Editing a nanobody against QueD

The target was 6-carboxytetrahydropterin synthase QueD.

Target sequence: MKDLQAISDGMFRIRIEDDFDASHMIPNHAGKCRNLHGHFYKVEVFSIGNELDDNGILRDSDFIDLKRTLSDIVSKYDHKHLNDIIGDDTTAENIAKIIFKELKDRDIKKLEKVRIWESPRNYAEYWE

Starting nanobody, numbered sequentially along the chain: EVQLVESGGGLVQAGGSLRLSCVASGITLGHDINAWYRQPPGNERDWVATIVASVEFYADSVKGRFTVSRDNAKNTLYLQMNSLEPEDTATYYCWDFNSDIWGQGTLVTVSS

Backbone model:
Amino acid sequence: MKDLQAISDGMFRIRIEDDFDASHMIPNHAGKCRNLHGHFYKVEVFSIGNELDDNGILRDSDFIDLKRTLSDIVSKYDHKHLNDIIGDDTTAENIAKIIFKELKDRDIKKLEKVRIWESPRNYAEYWE
Amino acid sequence: EVQLVESGGGLVQAGGSLRLSCVASGITLGHDINAWYRQPPGNERDWVATIVASVEFYADSVKGRFTVSRDNAKNTLYLQMNSLEPEDTATYYCWDFNSDIWGQGTLVTVSS
Repeated sequence: MKDLQAISDGMFRIRIEDDFDASHMIPNHAGKCRNLHGHFYKVEVFSIGNELDDNGILRDSDFIDLKRTLSDIVSKYDHKHLNDIIGDDTTAENIAKIIFKELKDRDIKKLEKVRIWESPRNYAEYWE
Repeated sequence: EVQLVESGGGLVQAGGSLRLSCVASGITLGHDINAWYRQPPGNERDWVATIVASVEFYADSVKGRFTVSRDNAKNTLYLQMNSLEPEDTATYYCWDFNSDIWGQGTLVTVSS
């Protein structure tokens, strides 16, 4: 009886967020000074599934666990100069991809996508 | 004791190939951020390549010629260097971001 109700006809999506401050340099023309830029990056992580556990929580995707894992990841980048870590390819697209892959490597189940805001109006997303 | 030990350097002719290894002990490289840097004689240390999880980044000067990889079972970071040029002559260092530990380096000399 309960097993027939564990899988929903529809989908559930959950979202958590975290943030970090980091700098990067934007490449200039040959012979020009490089410009240092600072960003407040907002990171959103989405999980999706159709099954709830006995407590009504999305199976294998708990807010607390997801937030803790994301916090551990973003803390690496906080107050850092990104070019020292990944070179000159410091785009929001690459940051979204990196964080997605780091979540996958930490065995985050039901991972749907990562969204990175590099400004209040502009974001990039990565999913697989 | 946390330690990174590079090996695989040596003398090679231009156009040749070398594979560098960096074995970690006292830490697990795992899914961490690891990088290769190089210091040409008489110059500052320059970034070469970084691996973050499964994502690889390369300096423009080595794109298409060098490949960074990691074998988690052996706790080892690799740098495959192909089509070597005299300008690639340097001491190569591996780096672990979380521990901020560097290896002692392995010398690569590329002759004309």

All structures and outcomes below were computed, and none was confirmed by experiment.

1. The first design was F57H/N98E. Binder F57, in CDR2, lay against target I86, D89, N94 and I98, while binder N98, in CDR3, only grazed target K76. The pair was predicted to reduce affinity. No reliable binding pose emerged. Histidine may have been too polar beside two isoleucines, but either edit could have been responsible.

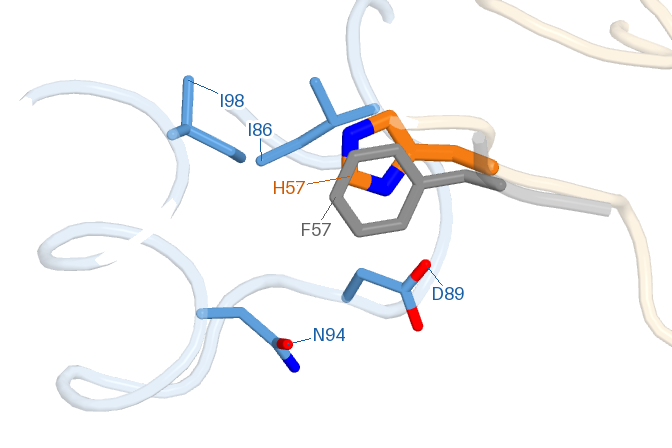
F57H near target I86, D89, N94 and I98, with the old side chain gray, the new one orange and target residues blue, as in all close-ups. Here and below, any dashes link polar atoms that lie close in one sampled model; the text counts only contacts that most of the models share.

2. Next came T50Y/A53L, both in CDR2. Binder T50 touched target I85 and hydrogen-bonded to its backbone, and binder A53 rested on target K101 and E102. There was reason to expect much weaker binding. The model could not place this variant with confidence. Both edits enlarged small interface residues, so crowding was a plausible cause.

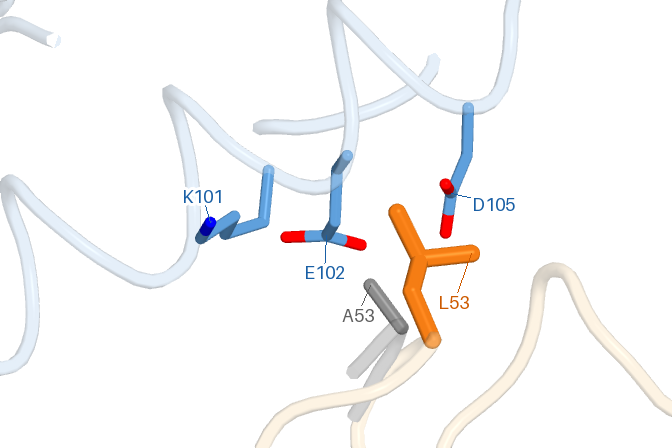
A53L laid onto the earlier design's pose, near target K101, E102 and D105.

3. I33T changed a CDR1 residue that sat against target Y77 and I85. With it installed, the nanobody was predicted to be an inferior binder. Its pose was uncertain, but the lone edit suggested that a smaller, more polar side chain covered this hydrophobic patch less well.

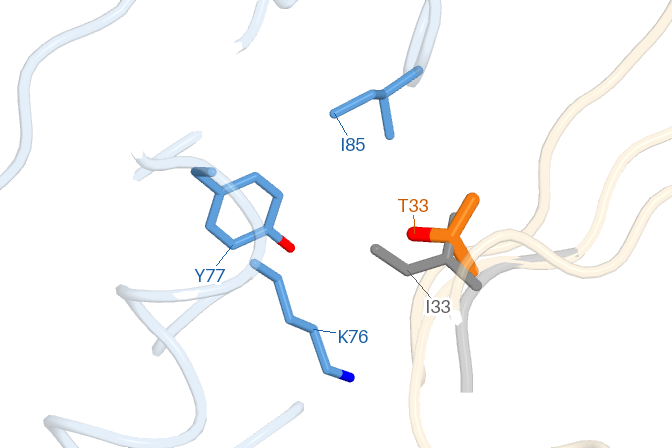
I33T laid onto the earlier design's pose, near target K76, Y77 and I85.

4. S54D replaced a CDR2 serine that just brushed target K101 and D105. The edit was modelled as roughly affinity-neutral, so the parent sequence stayed unchanged. The aspartate lay against target K101 and formed a salt bridge with it, while binder A53 lost contact with target E102. The gain and loss may have cancelled.

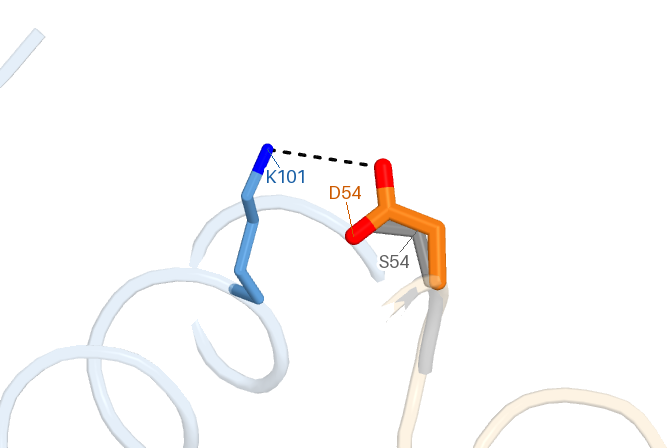
S54D beside target K101.

5. A53N altered the binder alanine resting on target K101 and E102. Binding was expected to become far weaker, and no dependable pose was found. As with the design containing leucine here, the simplest inference was that this spot on the target helix left little room beyond a methyl group.

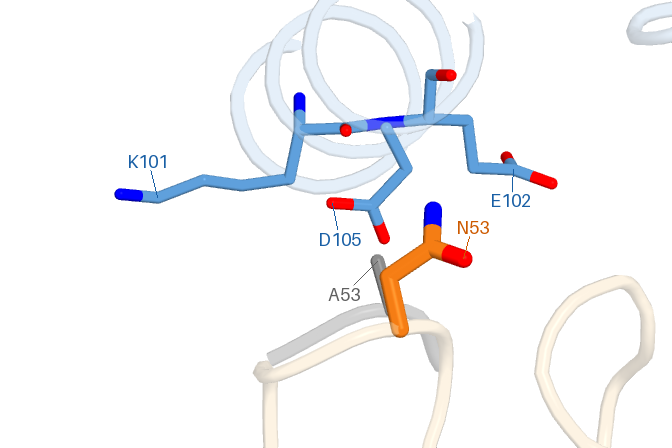
A53N laid onto the earlier design's pose, near target K101, E102 and D105.

6. In V52F/F97Y, the original CDR2 valine contacted target I98 and E102, and the CDR3 phenylalanine contacted target K76, K80 and I85. The result was a much poorer binder in the prediction, with no settled pose. A ring might have overfilled the valine's space, though the added hydroxyl at binder position 97 could also have mattered.

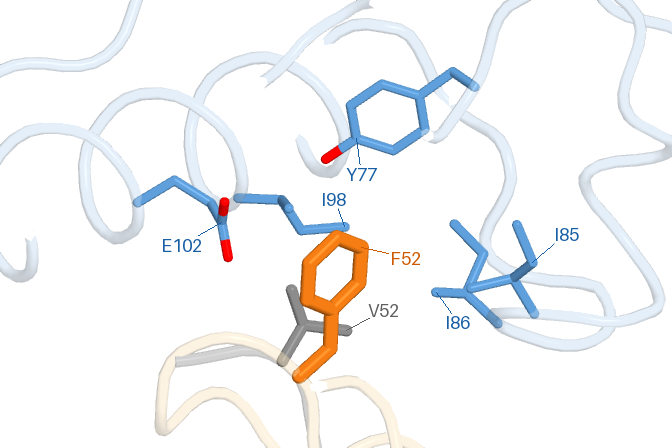
V52F among target Y77, I85, I86, I98 and E102.

7. H31N/F57R replaced binder H31, a CDR1 residue hydrogen-bonded to target D105, and binder F57, on the patch around target I86 and I98. The computed affinity fell sharply, and the complex could not be modelled confidently. Asparagine may have lacked histidine's reach, or arginine may have suited the isoleucines poorly despite target D89 nearby.

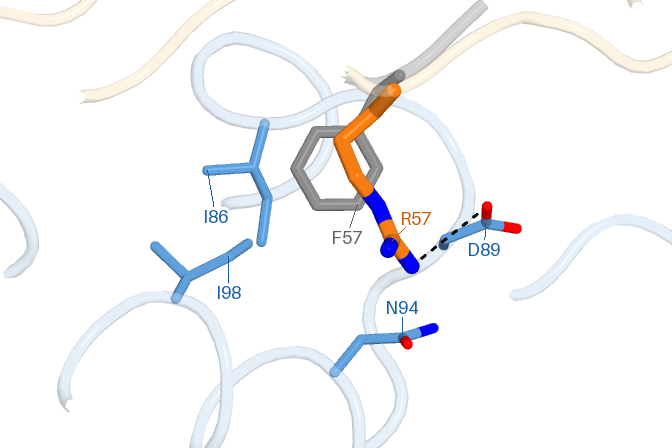
R57, from the F57R edit, near target I86, D89, N94 and I98.

8. S54H/N98Q edited two peripheral binder residues: S54 skimmed target K101 and D105, and N98 skimmed target K76. The prediction pointed to weaker binding. No trustworthy pose resulted, and such faint original contacts did not explain the loss.

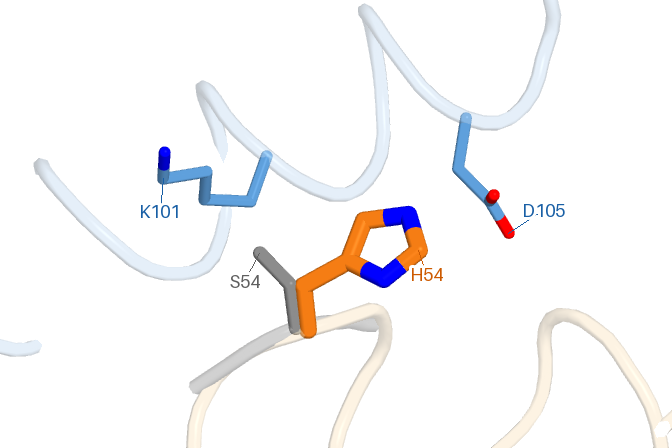
S54H near target K101 and D105.

9. N98D put a negative charge on the binder residue that grazed target K76. The variant was predicted to be a superior binder and became the parent sequence. D98 formed a salt bridge with that lysine, probably helped by gaining charge with almost no change in shape. Glutamate might have done likewise, but it had been tried only alongside F57H.

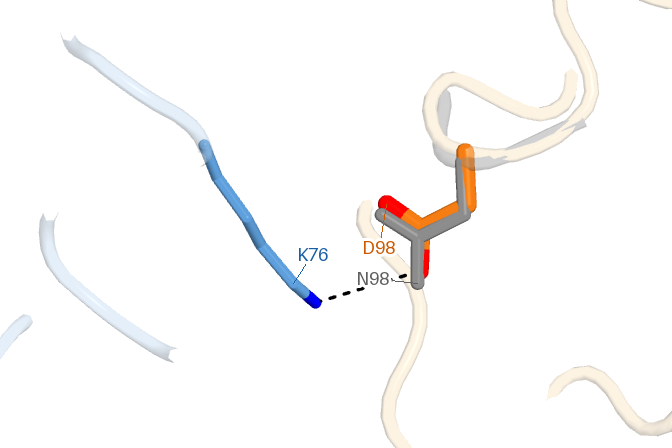
N98D beside target K76.

10. D32E/F57V lengthened a CDR1 aspartate that lightly touched target K76 and removed the binder ring lying on target I86, D89, N94 and I98. Modelled affinity dropped steeply relative to the new parent sequence. The pose was unresolved. Valine may have been too small to span the patch, although D32E could have contributed.

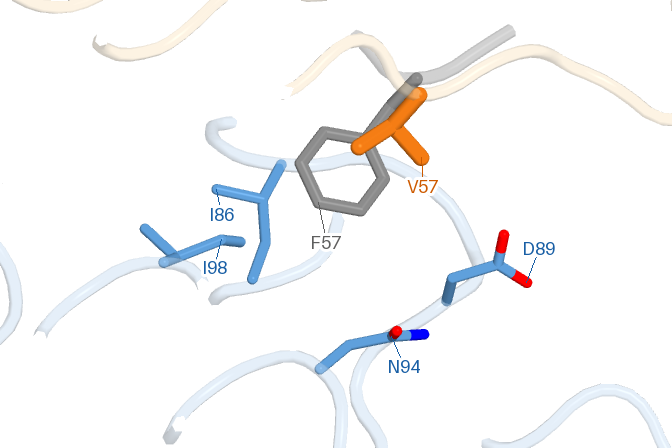
F57V near target I86, D89, N94 and I98.

11. I33V/F57L trimmed two hydrophobic binder residues, the first on target Y77 and I85 and the second on the patch around target I86 and I98. Much weaker binding was expected, and no convincing pose appeared. Both replacements were still nonpolar, which suggested that size and shape mattered at one or both sites.

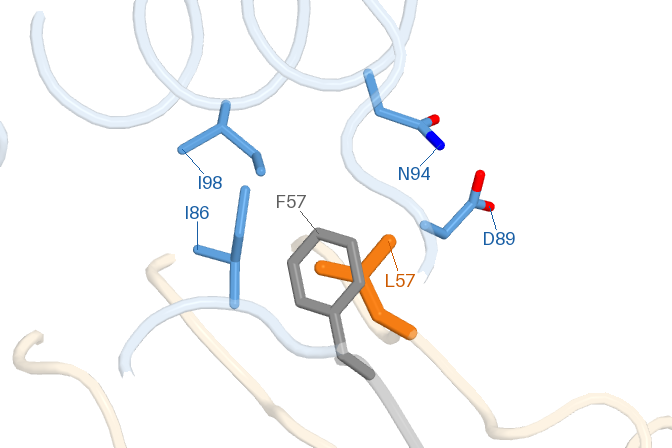
F57L near target I86, D89, N94 and I98.

12. D32L/S54H changed binder residues that had only marginal contact with target K76 and K101, respectively. This was predicted to be a far inferior binder, and its placement was uncertain. Removing an acid near a target lysine may have hurt, but the contacts offered no firm explanation.

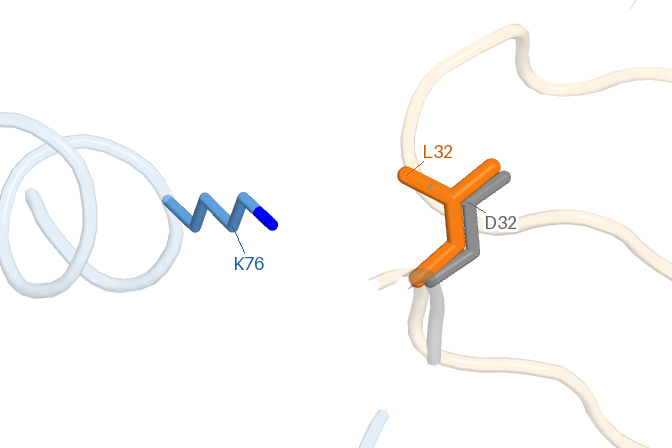
D32L beside target K76.

13. I33H/S54N replaced the binder isoleucine on target Y77 and I85 and the serine at the edge of target K101. The pair was computed to lower affinity greatly, leaving no reliable pose. That fitted the idea that the first site preferred a nonpolar side chain, though S54N was never tested alone.

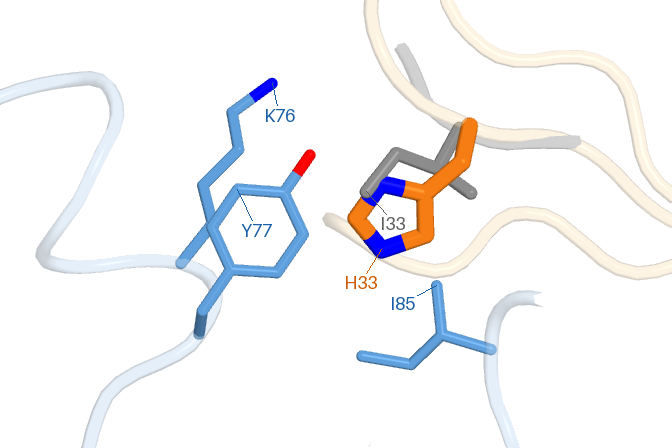
I33H laid onto the earlier design's pose, near target K76, Y77 and I85.

14. N34L/S54D combined an edit at a CDR1 residue lacking any consistent target contact with another at the serine brushing target K101. There was reason to expect much stronger binding, and both edits entered the parent sequence. Binder D54 again lay against target K101 and formed a salt bridge, while L34 still made no lasting contact. Binder T50 lost a contact with target I86, binder A53 lost target E102, and framework K63 lost its salt bridge to target D89. The contacts did not explain so large a gain. S54D had been about neutral before, so L34 may have helped shape the loop, or the edits may have cooperated with each other or with binder D98.

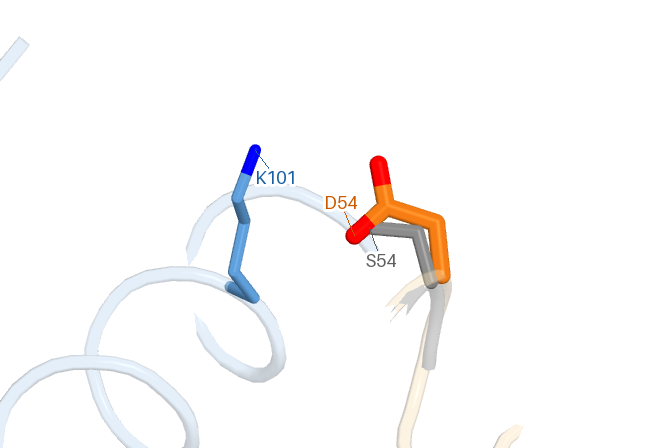
S54D beside target K101.

15. I33Q/F57Y added polarity to binder residues on two hydrophobic patches, target Y77 and I85 for the first and target I86 and I98 for the second. The nanobody was predicted to bind far less well than the parent sequence, with no well-defined pose. Either the amide or the hydroxyl may have been costly to bury.

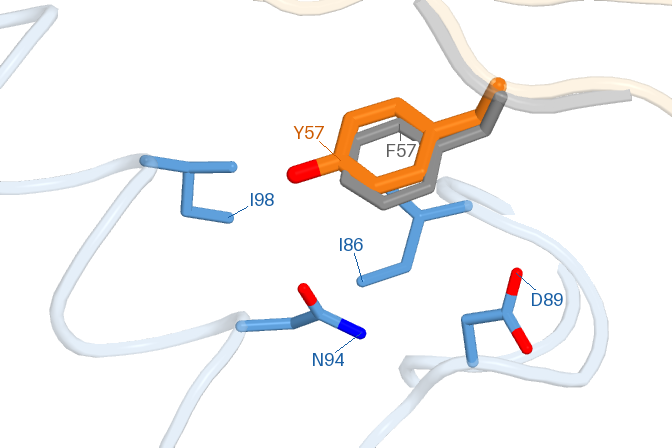
F57Y laid onto the earlier design's pose, near target I86, D89, N94 and I98.

16. V55L/F97V edited a CDR2 valine touching target K97, I98 and K101, and the CDR3 phenylalanine touching target K76, K80 and I85. The pair enhanced predicted affinity and was kept. Binder L55 retained the same partners, V97 touched only target I85, and binder F57 lost target N94. Leucine may have filled its site better, or the smaller valine may have eased crowding, but neither edit was isolated.

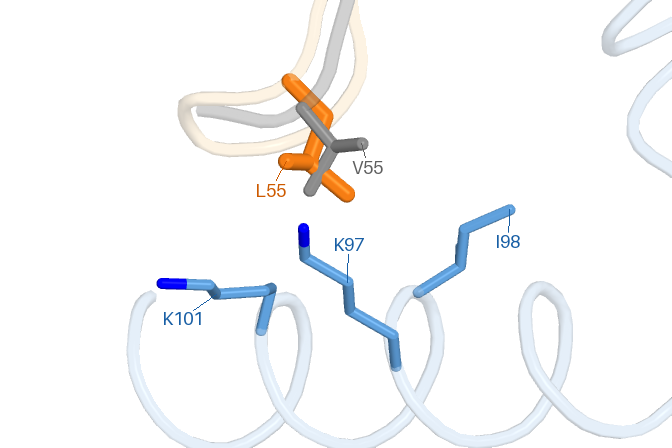
V55L against target K97, I98 and K101.

The best design overall carried N34L/S54D/V55L/F97V/N98D. It had a confidently modelled interface and was predicted to bind far better than the starting nanobody.

Final sequence: EVQLVESGGGLVQAGGSLRLSCVASGITLGHDILAWYRQPPGNERDWVATIVADLEFYADSVKGRFTVSRDNAKNTLYLQMNSLEPEDTATYYCWDVDSDIWGQGTLVTVSS

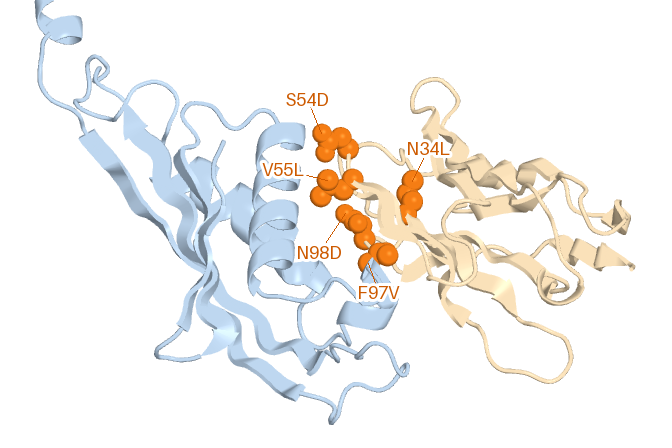
The final complex, with the target pale blue, the binder pale orange and side chains that differ from the start shown as orange spheres.

For this target, the predictions favored a hydrophobic center flanked by acidic binder residues. At the center, binder I33 covered target Y77 and I85, V97 met target I85, and V52, L55 and F57 gathered around target I98. Binder W47 and F57 lay on target I86. At the edges, binder D98 paired with target K76, a predicted gain on its own, and binder D54 paired with target K101, in a gain seen only together with N34L and on the D98 background. Hydrogen bonds persisted from binder H31 to target D105, and from binder Y37 and T50 to the backbones of target D84 and I85.

The predictions also favored keeping alanine at binder position 53, isoleucine at 33 and phenylalanine at 57. Single edits argued against a larger residue at 53 and a more polar one at 33. Every design replacing F57 fared worse, as did those enlarging binder T50 or V52, but each carried a second edit, so those cautions were less certain.